Student: The target is a DUF2397 family protein from Bacillota, possibly a single domain of it: MKINEKLTKPITEVNYLRAENVDRYRVIIRFFYEQYEKIQYWLYKEDVFEAMIQTGLFPDYTLDQCQSDLSSLTEWKNLIAIQDTSKVTSIEEFKNRKYRYQLSEYTIEIERMTLKLENLQVEGASLEPTLLERIQYQIMCIETLQDASMEEIHTWWKDLNANFIRLNQNYQDYIRTLNNAKAEEMMKTESFLLFKDTFNKTGYRHH

The starting antibody Fv, with heavy (HC) and light (LC) chains each numbered sequentially, is: VH: EVQLVESGGGLVKPGGSLKLSCTASGFTFSKHAMSWVRQTPEKRLEWVAFITSIRGDTYYPDTVKGRFTISRDNAENTLYLQMSSLKSEDTAIYYCARVRNMVMDYWGLGTTLTVSS VL: DIQMTQSPSSLSASLGGRVTITCKASQDVSKYLAWYQHKPGKGPRLLIHYYYKLQPGIPSRFSGSGSGRDYSFSISNLEPEDVATYYCLQYYFLNSFGAGTKLELK

The two are predicted to dock like this:
């Protein structure tokens, strides 16, 4: 086992997961994360407040509470706050200096982890009956991507690769659990070999 | 302007056969995968066939597999759906659709098939 | 096969209002989720692909969100032209549509 200072460093960005108002903090972070995935990196307090109200989970939620929550998340390094450089037009706007917020890199990965944890008990260690068919379908869909953006092609590749990794993991787990020699041959199927051949021919490396 | 015009619908008795056509214009037909989708009398949409552009591979749901055959003629810019062993459940409006970026982005107006005694 | 459960089956709402339609997939569809508008006598019209991306020419009052198995579609500032039936479609593996939601204005 390798030991380095990164292994023993505290990760303060997880503090919000155990804080008293964790329910509010987790919803706020989820909102930032959903906007982050839509390429909306910067949000204002008012955007967050509106999102919190629209959940219906916090009927007495106030703008002052929203400001306090954003300040706590900034202190814990979950959010990066930057003051807007635009000129203010009123004394009220001047006193309420505008900040915009985005997720920190650590918090993006923490939210990915919590999403995975939410789904842990849904997946079993078994070979899915249609996973090979899904991979075949995804490979066939490459013909439909001729006008796709680079981002859409990258997404397709990530999803295909994730399913391939799942197939390999499920195949090994299935063999280990059921001791079924028939499943060992699935990784050598014409469909799997065609996947490798098609993938090499498309030149996807430029994503 | 993308246009997809379906034709060949009509009234057929159970067990009968019918061939639908879809003529495409306004885009390079041979570069796009194509689908057939039907709308049942209950207003449900059901995918019934898919064909790729380059390899011509075909896919069907179990409900029509073995009875329906999708094909294309790239020289005539025409998509086909050959239907056989028709059932009353096949009564629907049949739409031809272009596939782009994995999704059906343009559809025709449909042609109606009625299967009844 | 991936089944899509769409709710509600029908909606009635006031002009200028907001509505939300949901679809739940029987398994994770990895955001390969589209929304269609269908009016009688016309072919379905693609509004949104890849769960949130608006097609060219579609007004920004239409929006989509979701992940995994759970997806939502919203129309704000309802206009008379929005009277239609709306369908979700998963295209992660083959194609499966929701049962549809008929939208009417009061």
């Amino acid at each position: 086992m390798k030991i380095n200072e990164k292994l023993t460093k505290p990760i303060t960005e997880v503090n919000y997961l155990r804080a008293e108002n964790v329910d509010r903090y987790r919803v706020i972070i989820r909102f930032f994360y959903e906007q982050y995935e839509k390429i909306q990196y910067w949000l204002y307090k008012e955007d967050v407040f509106e999102a919190m109200i629209q959940t219906g989970l916090f009927p007495d939620y106030t703008l002052d509470q929203c400001q306090s929550d954003l300040s706590s998340l900034t202190e814990w390094k979950n959010l990066i706050a930057i003051q807007d450089t635009s000129k203010v037009t009123s004394i009220e706007e001047f006193k309420n200096r505008k900040y915009r917020y985005q997720l920190s890199e650590y918090t993006i990965e923490i939210e990915r982890m919590t999403l995975k944890l939410e789904n842990l008990q849904v997946e079993g260690a078994s070979l899915e009956p249609t996973l090979l068919e899904r991979i075949q379908y995804q490979i066939m869909c490459i013909e439909t991507l001729q006008d796709a953006s680079m981002e859409e092609i990258h997404t397709w590749w990530k999803d295909l690769n994730a399913n391939f990794i799942r197939l390999n993991q499920n195949y090994q787990d299935y063999i280990r659990t059921l001791n079924n020699a028939k499943a060992e041959e699935m990784m050598k199927t014409e469909s799997f070999l065609l996947f490798k051949d098609t993938f090499n021919k498309t030149g996807y490396r430029h994503h | 302007e993308v246009q997809l015009v379906e034709s060949g619908g009509g009234l057929v008795k159970p067990g009968g056969s019918l061939k639908l056509s879809c003529t495409a214009s306004g885009f390079t037909f041979s570069k796009h995968a194509m689908s057939w989708v039907r709308q049942t009398p209950e207003k449900r949409l059901e995918w019934v066939a898919f064909i790729t552009s380059i390899r011509g591979d075909t896919y069907y749901p179990d409900t029509v597999k073995g009875r329906f055959t999708i094909s294309r003629d790239n020289a005539e810019n025409t998509l086909y759906l050959q239907m056989s062993s028709l059932k009353s459940e096949d009564t629907a409006i049949y739409y031809c659709a272009r596939v782009r970026n994995m999704v059906m982005d343009y559809w025709g107006l449909g042609t109606t098939l009625t299967v009844s005694s | 096969d991936i089944q899509m459960t769409q709710s509600p089956s029908s909606l009635s709402a006031s002009l200028g209002g907001r509505v939300t339609i949901t679809c739940k997939a029987s398994q994770d569809v990895s955001k390969y989720l589209a929304w269609y508008q269908h009016k009688p006598g016309k072919g379905p019209r693609l509004l949104i692909h890849y769960y949130y991306k608006l097609q060219p020419g579609i007004p920004s009052r239409f929006s989509g969100s979701g992940s995994g198995r759970d997806y939502s579609f919203s129309i704000s500032n309802l206009e008379p032209e929005d009277v239609a039936t709306y369908y979700c479609l998963q295209y992660y593996f083959l194609n499966s549509f929701g049962a549809g939601t008929k939208l009417e204005l009061k």

Tutor: Every structure and binding effect we discuss is computed, not measured.

Student: Consider HC Ile54Tyr with LC Tyr52Phe and Leu94Ile. Do they raise, lower, or preserve predicted binding?

Tutor: They are predicted to preserve it. In CDR-H2, HC Ile54 rests against target Glu143 and makes a backbone hydrogen bond to it, whereas tyrosine only grazes it. In CDR-L3, LC Ile94 has less contact with target Tyr137 than leucine does. LC Phe52, in CDR-L2, still lies against target Lys38, which needs no hydroxyl. The starting design remains the parent.

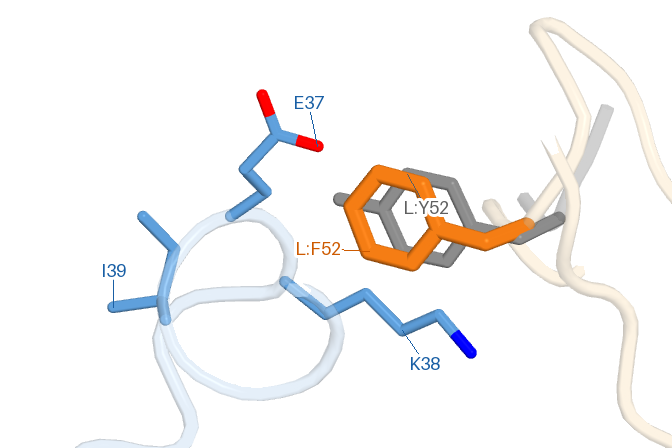
LC Tyr52Phe near target Glu37, Lys38 and Ile39, with the old side chain gray, the new one orange and target residues blue. These views use one predicted model apiece and draw its polar contacts as dashes; the text follows the consensus of the predictions, so the two can differ.

Student: Is the interaction likely to be reinforced by LC Ser30Gly and Tyr52Val?

Tutor: No, likely left as is. LC Ser30, in CDR-L1, only brushes target Asp159, and neither new residue keeps a steady contact. The LC Lys31 salt bridge to target Glu37 and the LC Gly64 backbone hydrogen bond to target Lys38 also disappear, suggesting this patch contributes little. The parent stays.

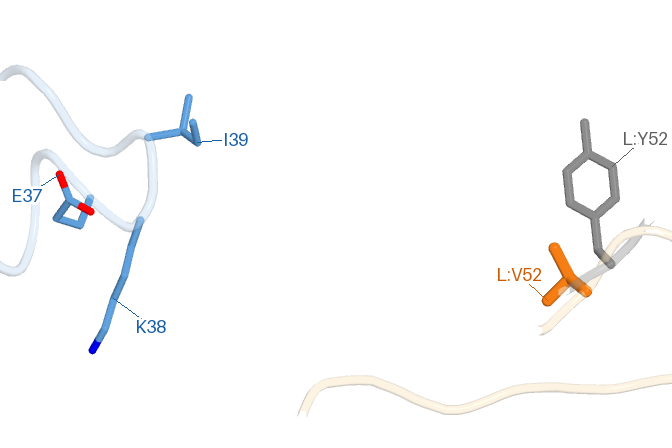
LC Tyr52Val beside target Glu37, Lys38 and Ile39.

Student: Would LC Tyr32Arg, Tyr92Phe and Phe93Trp strengthen the modelled grip?

Tutor: Yes, predicted binding strengthens, and this variant becomes the parent. In CDR-L1, Arg32 replaces tyrosine's hydrogen bond to target Asp159 with a salt bridge and leans on target Thr155. In CDR-L3, Phe92 gives up target Arg134 and a hydrogen bond to Asn163, settling against Asp159. Trp93 offers a broader ring to the same target residues, Glu133, Arg134 and Tyr137. HC contacts around target Met140 also rearrange. Charge pairing and added surface could both help, but their shares can't be separated.

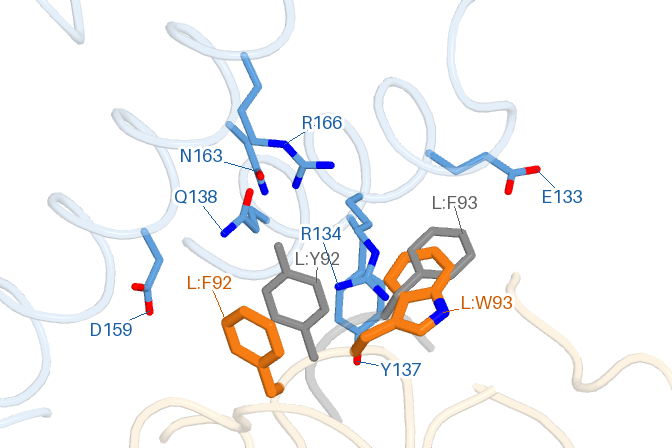
LC Phe93Trp and Tyr92Phe with target Glu133, Arg134, Tyr137, Asp159 and Asn163.

Student: Is the antibody predicted to bind better or worse after HC Met102Arg?

Tutor: Worse, by the prediction, so we keep methionine. This CDR-H3 residue nestles against target Cys141, Thr144 and Leu145, with a hydrogen bond between its backbone and Thr144's. Arginine retains only the packing against Cys141 and Thr144. Its charge probably suits this largely nonpolar site poorly, since it finds no acidic partner.

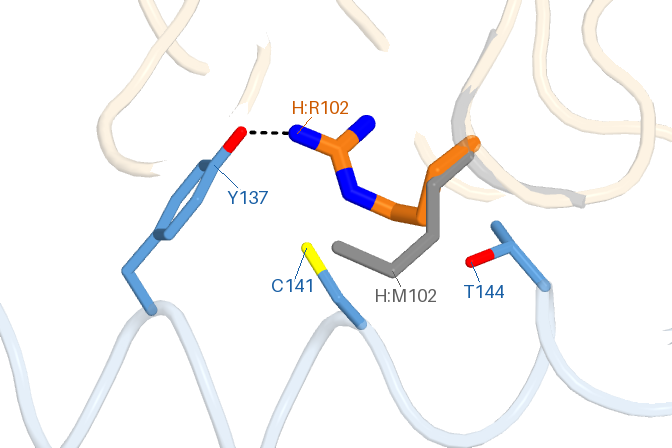
HC Met102Arg near target Tyr137, Cys141 and Thr144, with the parent overlaid on the variant's pose.

Student: What does LC Asn95Lys do to computed binding?

Tutor: It should preserve it. This CDR-L3 asparagine has no steady target contact, and lysine just skims target Tyr137, forming no salt bridge. The parent is unchanged.

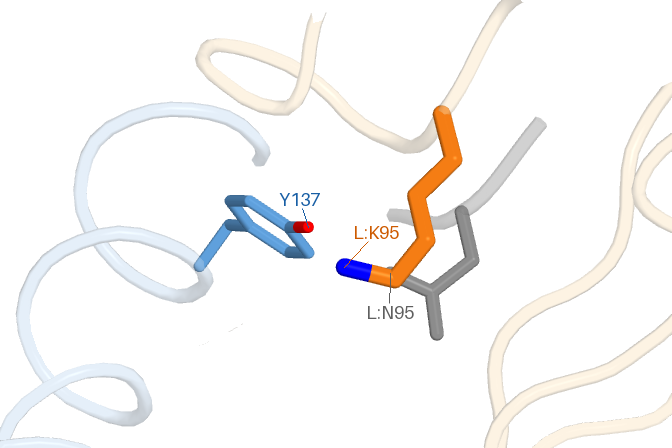
LC Asn95Lys beside target Tyr137.

Student: Are HC Arg100Lys and LC Tyr50Phe likely to reinforce the interaction?

Tutor: Yes, likely reinforced, and both carry forward. In CDR-H3, Lys100 keeps the salt bridge to target Asp147 and now packs against it too. In CDR-L2, Phe50 covers target Glu151, Glu152 and Thr155 as tyrosine does, minus the hydrogen bond to Thr155. However, HC Asn101 loses contact with target Asp147, and LC Lys53 trades its salt bridge to target Glu152 for packing. These mixed changes don't clearly explain the gain.

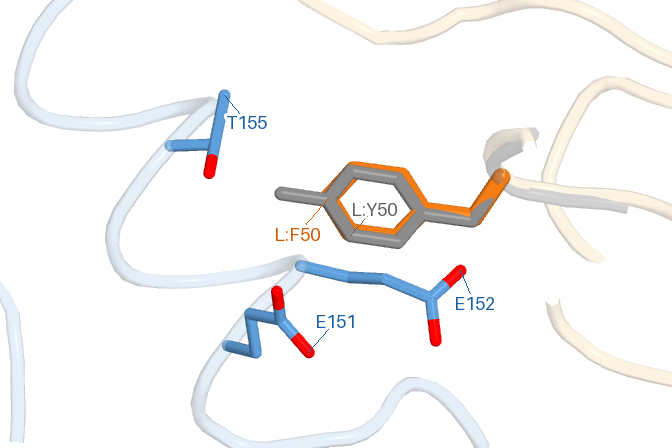
LC Tyr50Phe against target Glu151, Glu152 and Thr155.

Student: Would HC Met102Val be expected to strengthen the hold on the target?

Tutor: Yes, the modelled hold strengthens, making this the new parent. Methionine here touches target Tyr137, Cys141 and Thr144, while valine sits against Cys141 and Trp156 in a shifted pose. HC Arg55 gains a salt bridge to target Glu143, and HC Lys31 and Asn101 gain hydrogen bonds to target Gln146, though Asn101 loses its backbone bond to target Thr144. A compact nonpolar side chain may let the surrounding loops seat better.

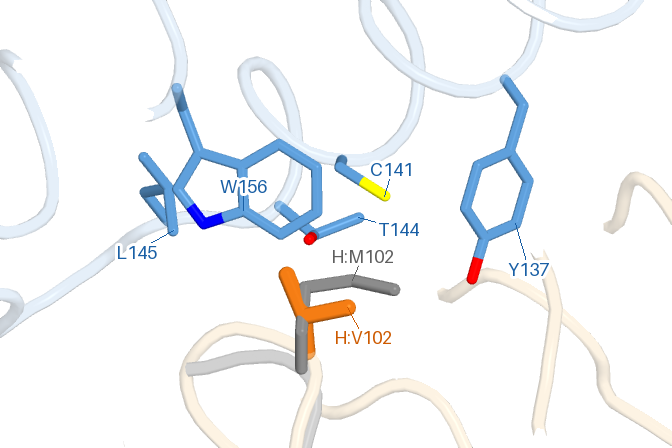
HC Met102Val among target Tyr137, Cys141, Thr144 and Trp156, with the parent overlaid on the variant's pose.

Student: Would predicted binding be better or worse after HC Ser53Tyr and Ile54Arg?

Tutor: Neither, it should be similar. Tyr53 reaches target Thr144, where serine has no steady contact. Arg54 scarcely meets target Glu143, which isoleucine lies against, so the opposite charges yield no salt bridge. LC contacts with target Glu37 and Lys38 also drop away. Gains and losses may cancel, and the parent stands.

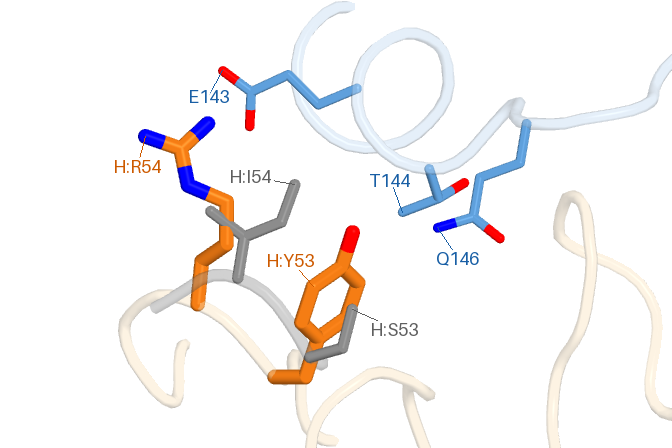
HC Ile54Arg and Ser53Tyr near target Glu143, Thr144 and Gln146.

Student: Take LC Ser30Arg, Arg32Asn and Leu94Phe. Do they raise, lower, or preserve modelled binding?

Tutor: They lower predicted binding sharply, and none is kept. In the parent, Ser30 hydrogen-bonds to target Asp159, Arg32 forms a salt bridge with it while lying along target Thr155 and Trp156, and Leu94 holds target Tyr137 through packing and a backbone hydrogen bond. The variant has no reliable pose, so its contacts are unknown.

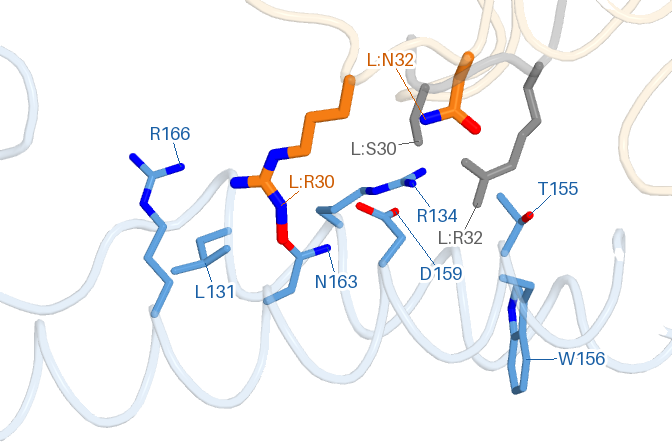
LC Ser30Arg and Arg32Asn near target Thr155, Trp156, Asp159 and Asn163.

Student: Is the interaction likely to be reinforced by LC Arg32Asn with Leu94Val?

Tutor: No, likely badly undermined, again without a trustworthy pose, so the parent stays. This variant and the previous one share Asn32, which is neutral and probably too short to replace arginine's contacts with target Thr155, Trp156 and Asp159. But both also replace LC Leu94 beside target Tyr137, so position 32 isn't isolated.

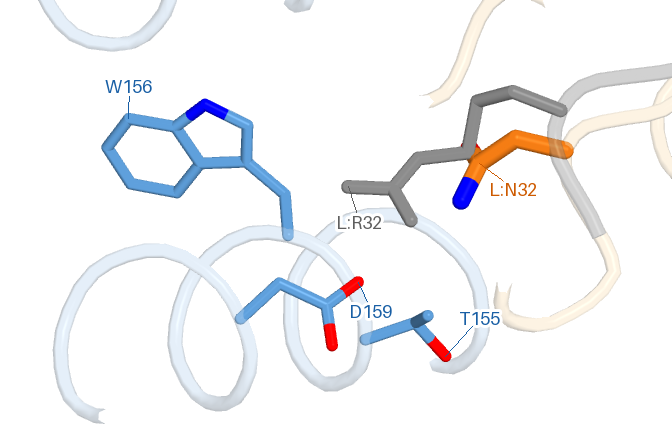
LC Arg32Asn beside target Thr155, Trp156 and Asp159.

Student: Would HC Val102Trp tighten the computed grip?

Tutor: No, it weakens the predicted grip, and valine stays. Tryptophan keeps target Cys141 and Trp156, and adds Leu145, Ala148, Glu152, Ile153 and a backbone hydrogen bond to Thr144. HC His32 and Ser53 gain hydrogen bonds too. Yet HC Phe50 and Thr52 leave target Met140, and HC Arg55 loses its salt bridge to target Glu143. The bulky ring seems to win local contact at its neighbors' expense.

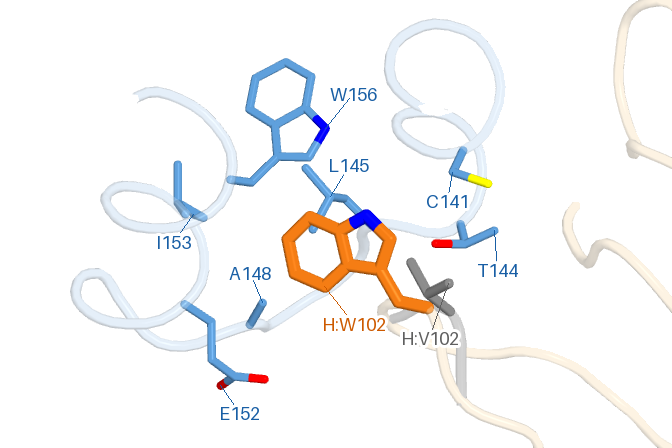
HC Val102Trp among target Cys141, Thr144, Leu145, Ala148, Glu152, Ile153 and Trp156.

Student: Is the antibody expected to bind better or worse with HC Phe50Arg plus LC Phe50Tyr and Tyr52Phe?

Tutor: Far worse, the prediction says, with no dependable pose, so we keep the parent. HC Phe50 rests on target Met140, a nonpolar partner ill suited to arginine. LC Tyr50 restores a hydroxyl near target Glu151, Glu152 and Thr155, while LC Phe52 removes the one now bonding to Glu151. Both LC residues appear in earlier designs that keep a pose, making the arginine a plausible, unproven cause.

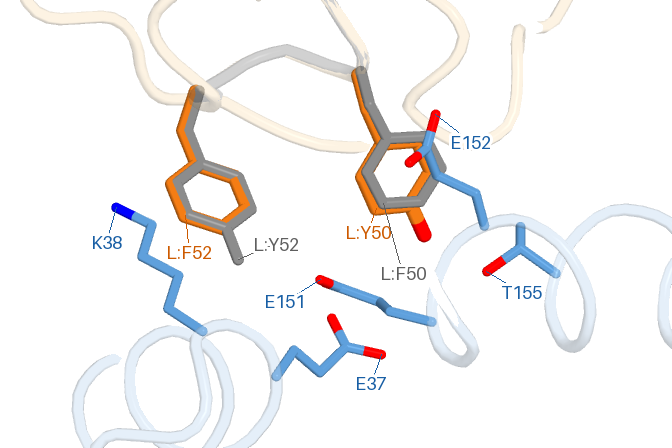
LC Phe50Tyr and Tyr52Phe near target Lys38, Glu151, Glu152 and Thr155, with the variant overlaid on the parent's pose.

Student: Consider HC Val102Pro with LC Arg32Lys and Phe50Tyr. What happens to binding?

Tutor: It is predicted to fall steeply, and the parent is retained. No pose is convincing, so explanations are tentative. Proline could distort CDR-H3 where valine meets target Cys141 and Trp156. Lysine keeps the charge facing target Asp159 but lacks arginine's flat guanidinium group, and tyrosine again adds a hydroxyl near target Thr155.

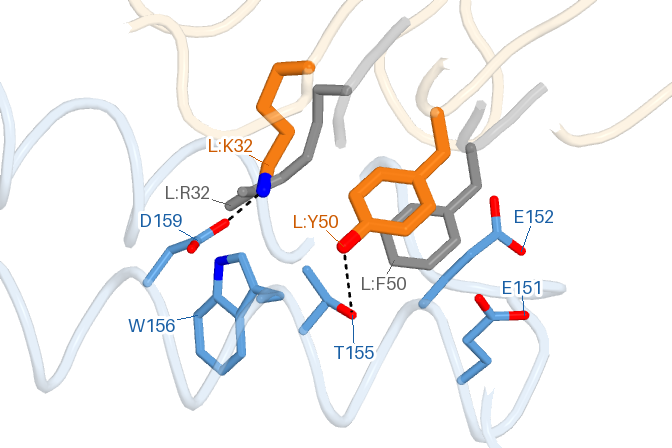
LC Phe50Tyr and Arg32Lys with target Glu151, Glu152, Thr155, Trp156 and Asp159.

Student: Are HC Arg55Lys and LC Trp93Ser likely to reinforce the interaction?

Tutor: No, likely severely undermined, and neither is kept. Lys55 hardly reaches target Glu143, losing the salt bridge despite its charge. Ser93 only grazes target Tyr137, where tryptophan spans Glu133, Arg134 and Tyr137. LC Gln27 also loses its hydrogen bond to target Arg134, and LC Tyr52 leaves target Lys38. Either substitution could account for much of the drop.

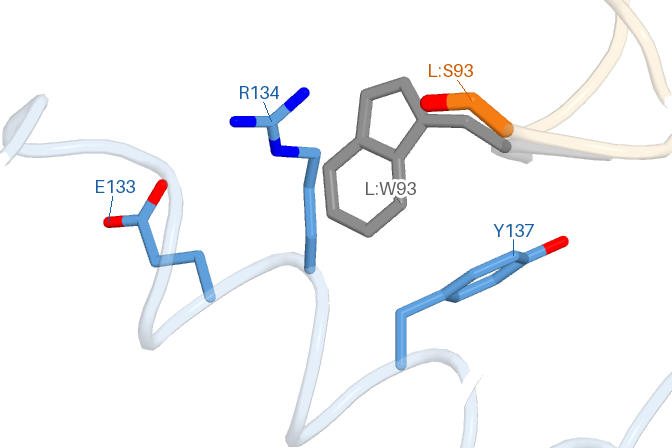
LC Trp93Ser beside target Glu133, Arg134 and Tyr137.

Student: Would LC Arg32Thr, His49Ser and Phe50Leu strengthen the predicted grip?

Tutor: No, the computed grip is much weaker, and the pose uncertain. Threonine cannot form a salt bridge with target Asp159. Serine may fall short of target Glu152, to which the framework histidine hydrogen-bonds, and leucine removes the ring covering target Glu151, Glu152 and Thr155. Shrinking all three probably leaves that helix poorly held. The parent stays.

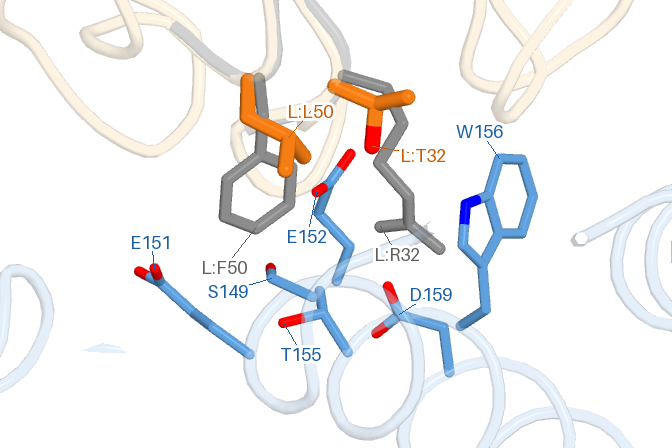
LC Phe50Leu and Arg32Thr near target Glu151, Glu152, Thr155, Trp156 and Asp159, with the variant overlaid on the parent's pose.

Student: Which design is best overall?

Tutor: The current parent, carrying HC Arg100Lys and Met102Val with LC Tyr32Arg, Tyr50Phe, Tyr92Phe and Phe93Trp. It is predicted to bind far better than the start, with moderate confidence in its interface: VH: EVQLVESGGGLVKPGGSLKLSCTASGFTFSKHAMSWVRQTPEKRLEWVAFITSIRGDTYYPDTVKGRFTISRDNAENTLYLQMSSLKSEDTAIYYCARVKNVVMDYWGLGTTLTVSS VL: DIQMTQSPSSLSASLGGRVTITCKASQDVSKRLAWYQHKPGKGPRLLIHFYYKLQPGIPSRFSGSGSGRDYSFSISNLEPEDVATYYCLQYFWLNSFGAGTKLELK

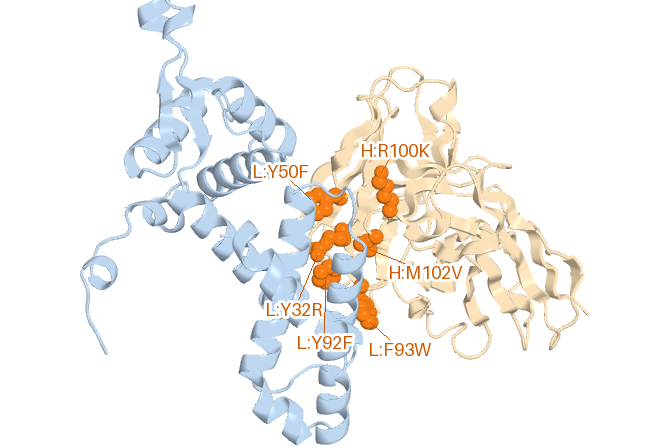
The final complex, with the target pale blue, the binder pale orange and side chains differing from the start as orange spheres.

Student: What does this target want from a binder?

Tutor: The predictions favor positive side chains that reach its acidic residues: LC Arg32 at target Asp159, HC Lys100 at Asp147 and HC Arg55 at Glu143. They favor rings along its helices: LC Trp93 over target Glu133, Arg134 and Tyr137, LC Phe92 at Asp159, LC Phe50 over Glu151, Glu152 and Thr155, and HC Phe50 on Met140. Most of these preferences rest on grouped substitutions.

The clearest evidence is at HC 102, where compact, nonpolar valine is favored against target Cys141 and Trp156, and charge or great bulk is best avoided. HC 53 and 54 and LC 95 look more tolerant. Be wary of shrinking LC Arg32 or Trp93, assuming lysine can replace arginine, or adding contacts that displace those around target Met140 and Glu143.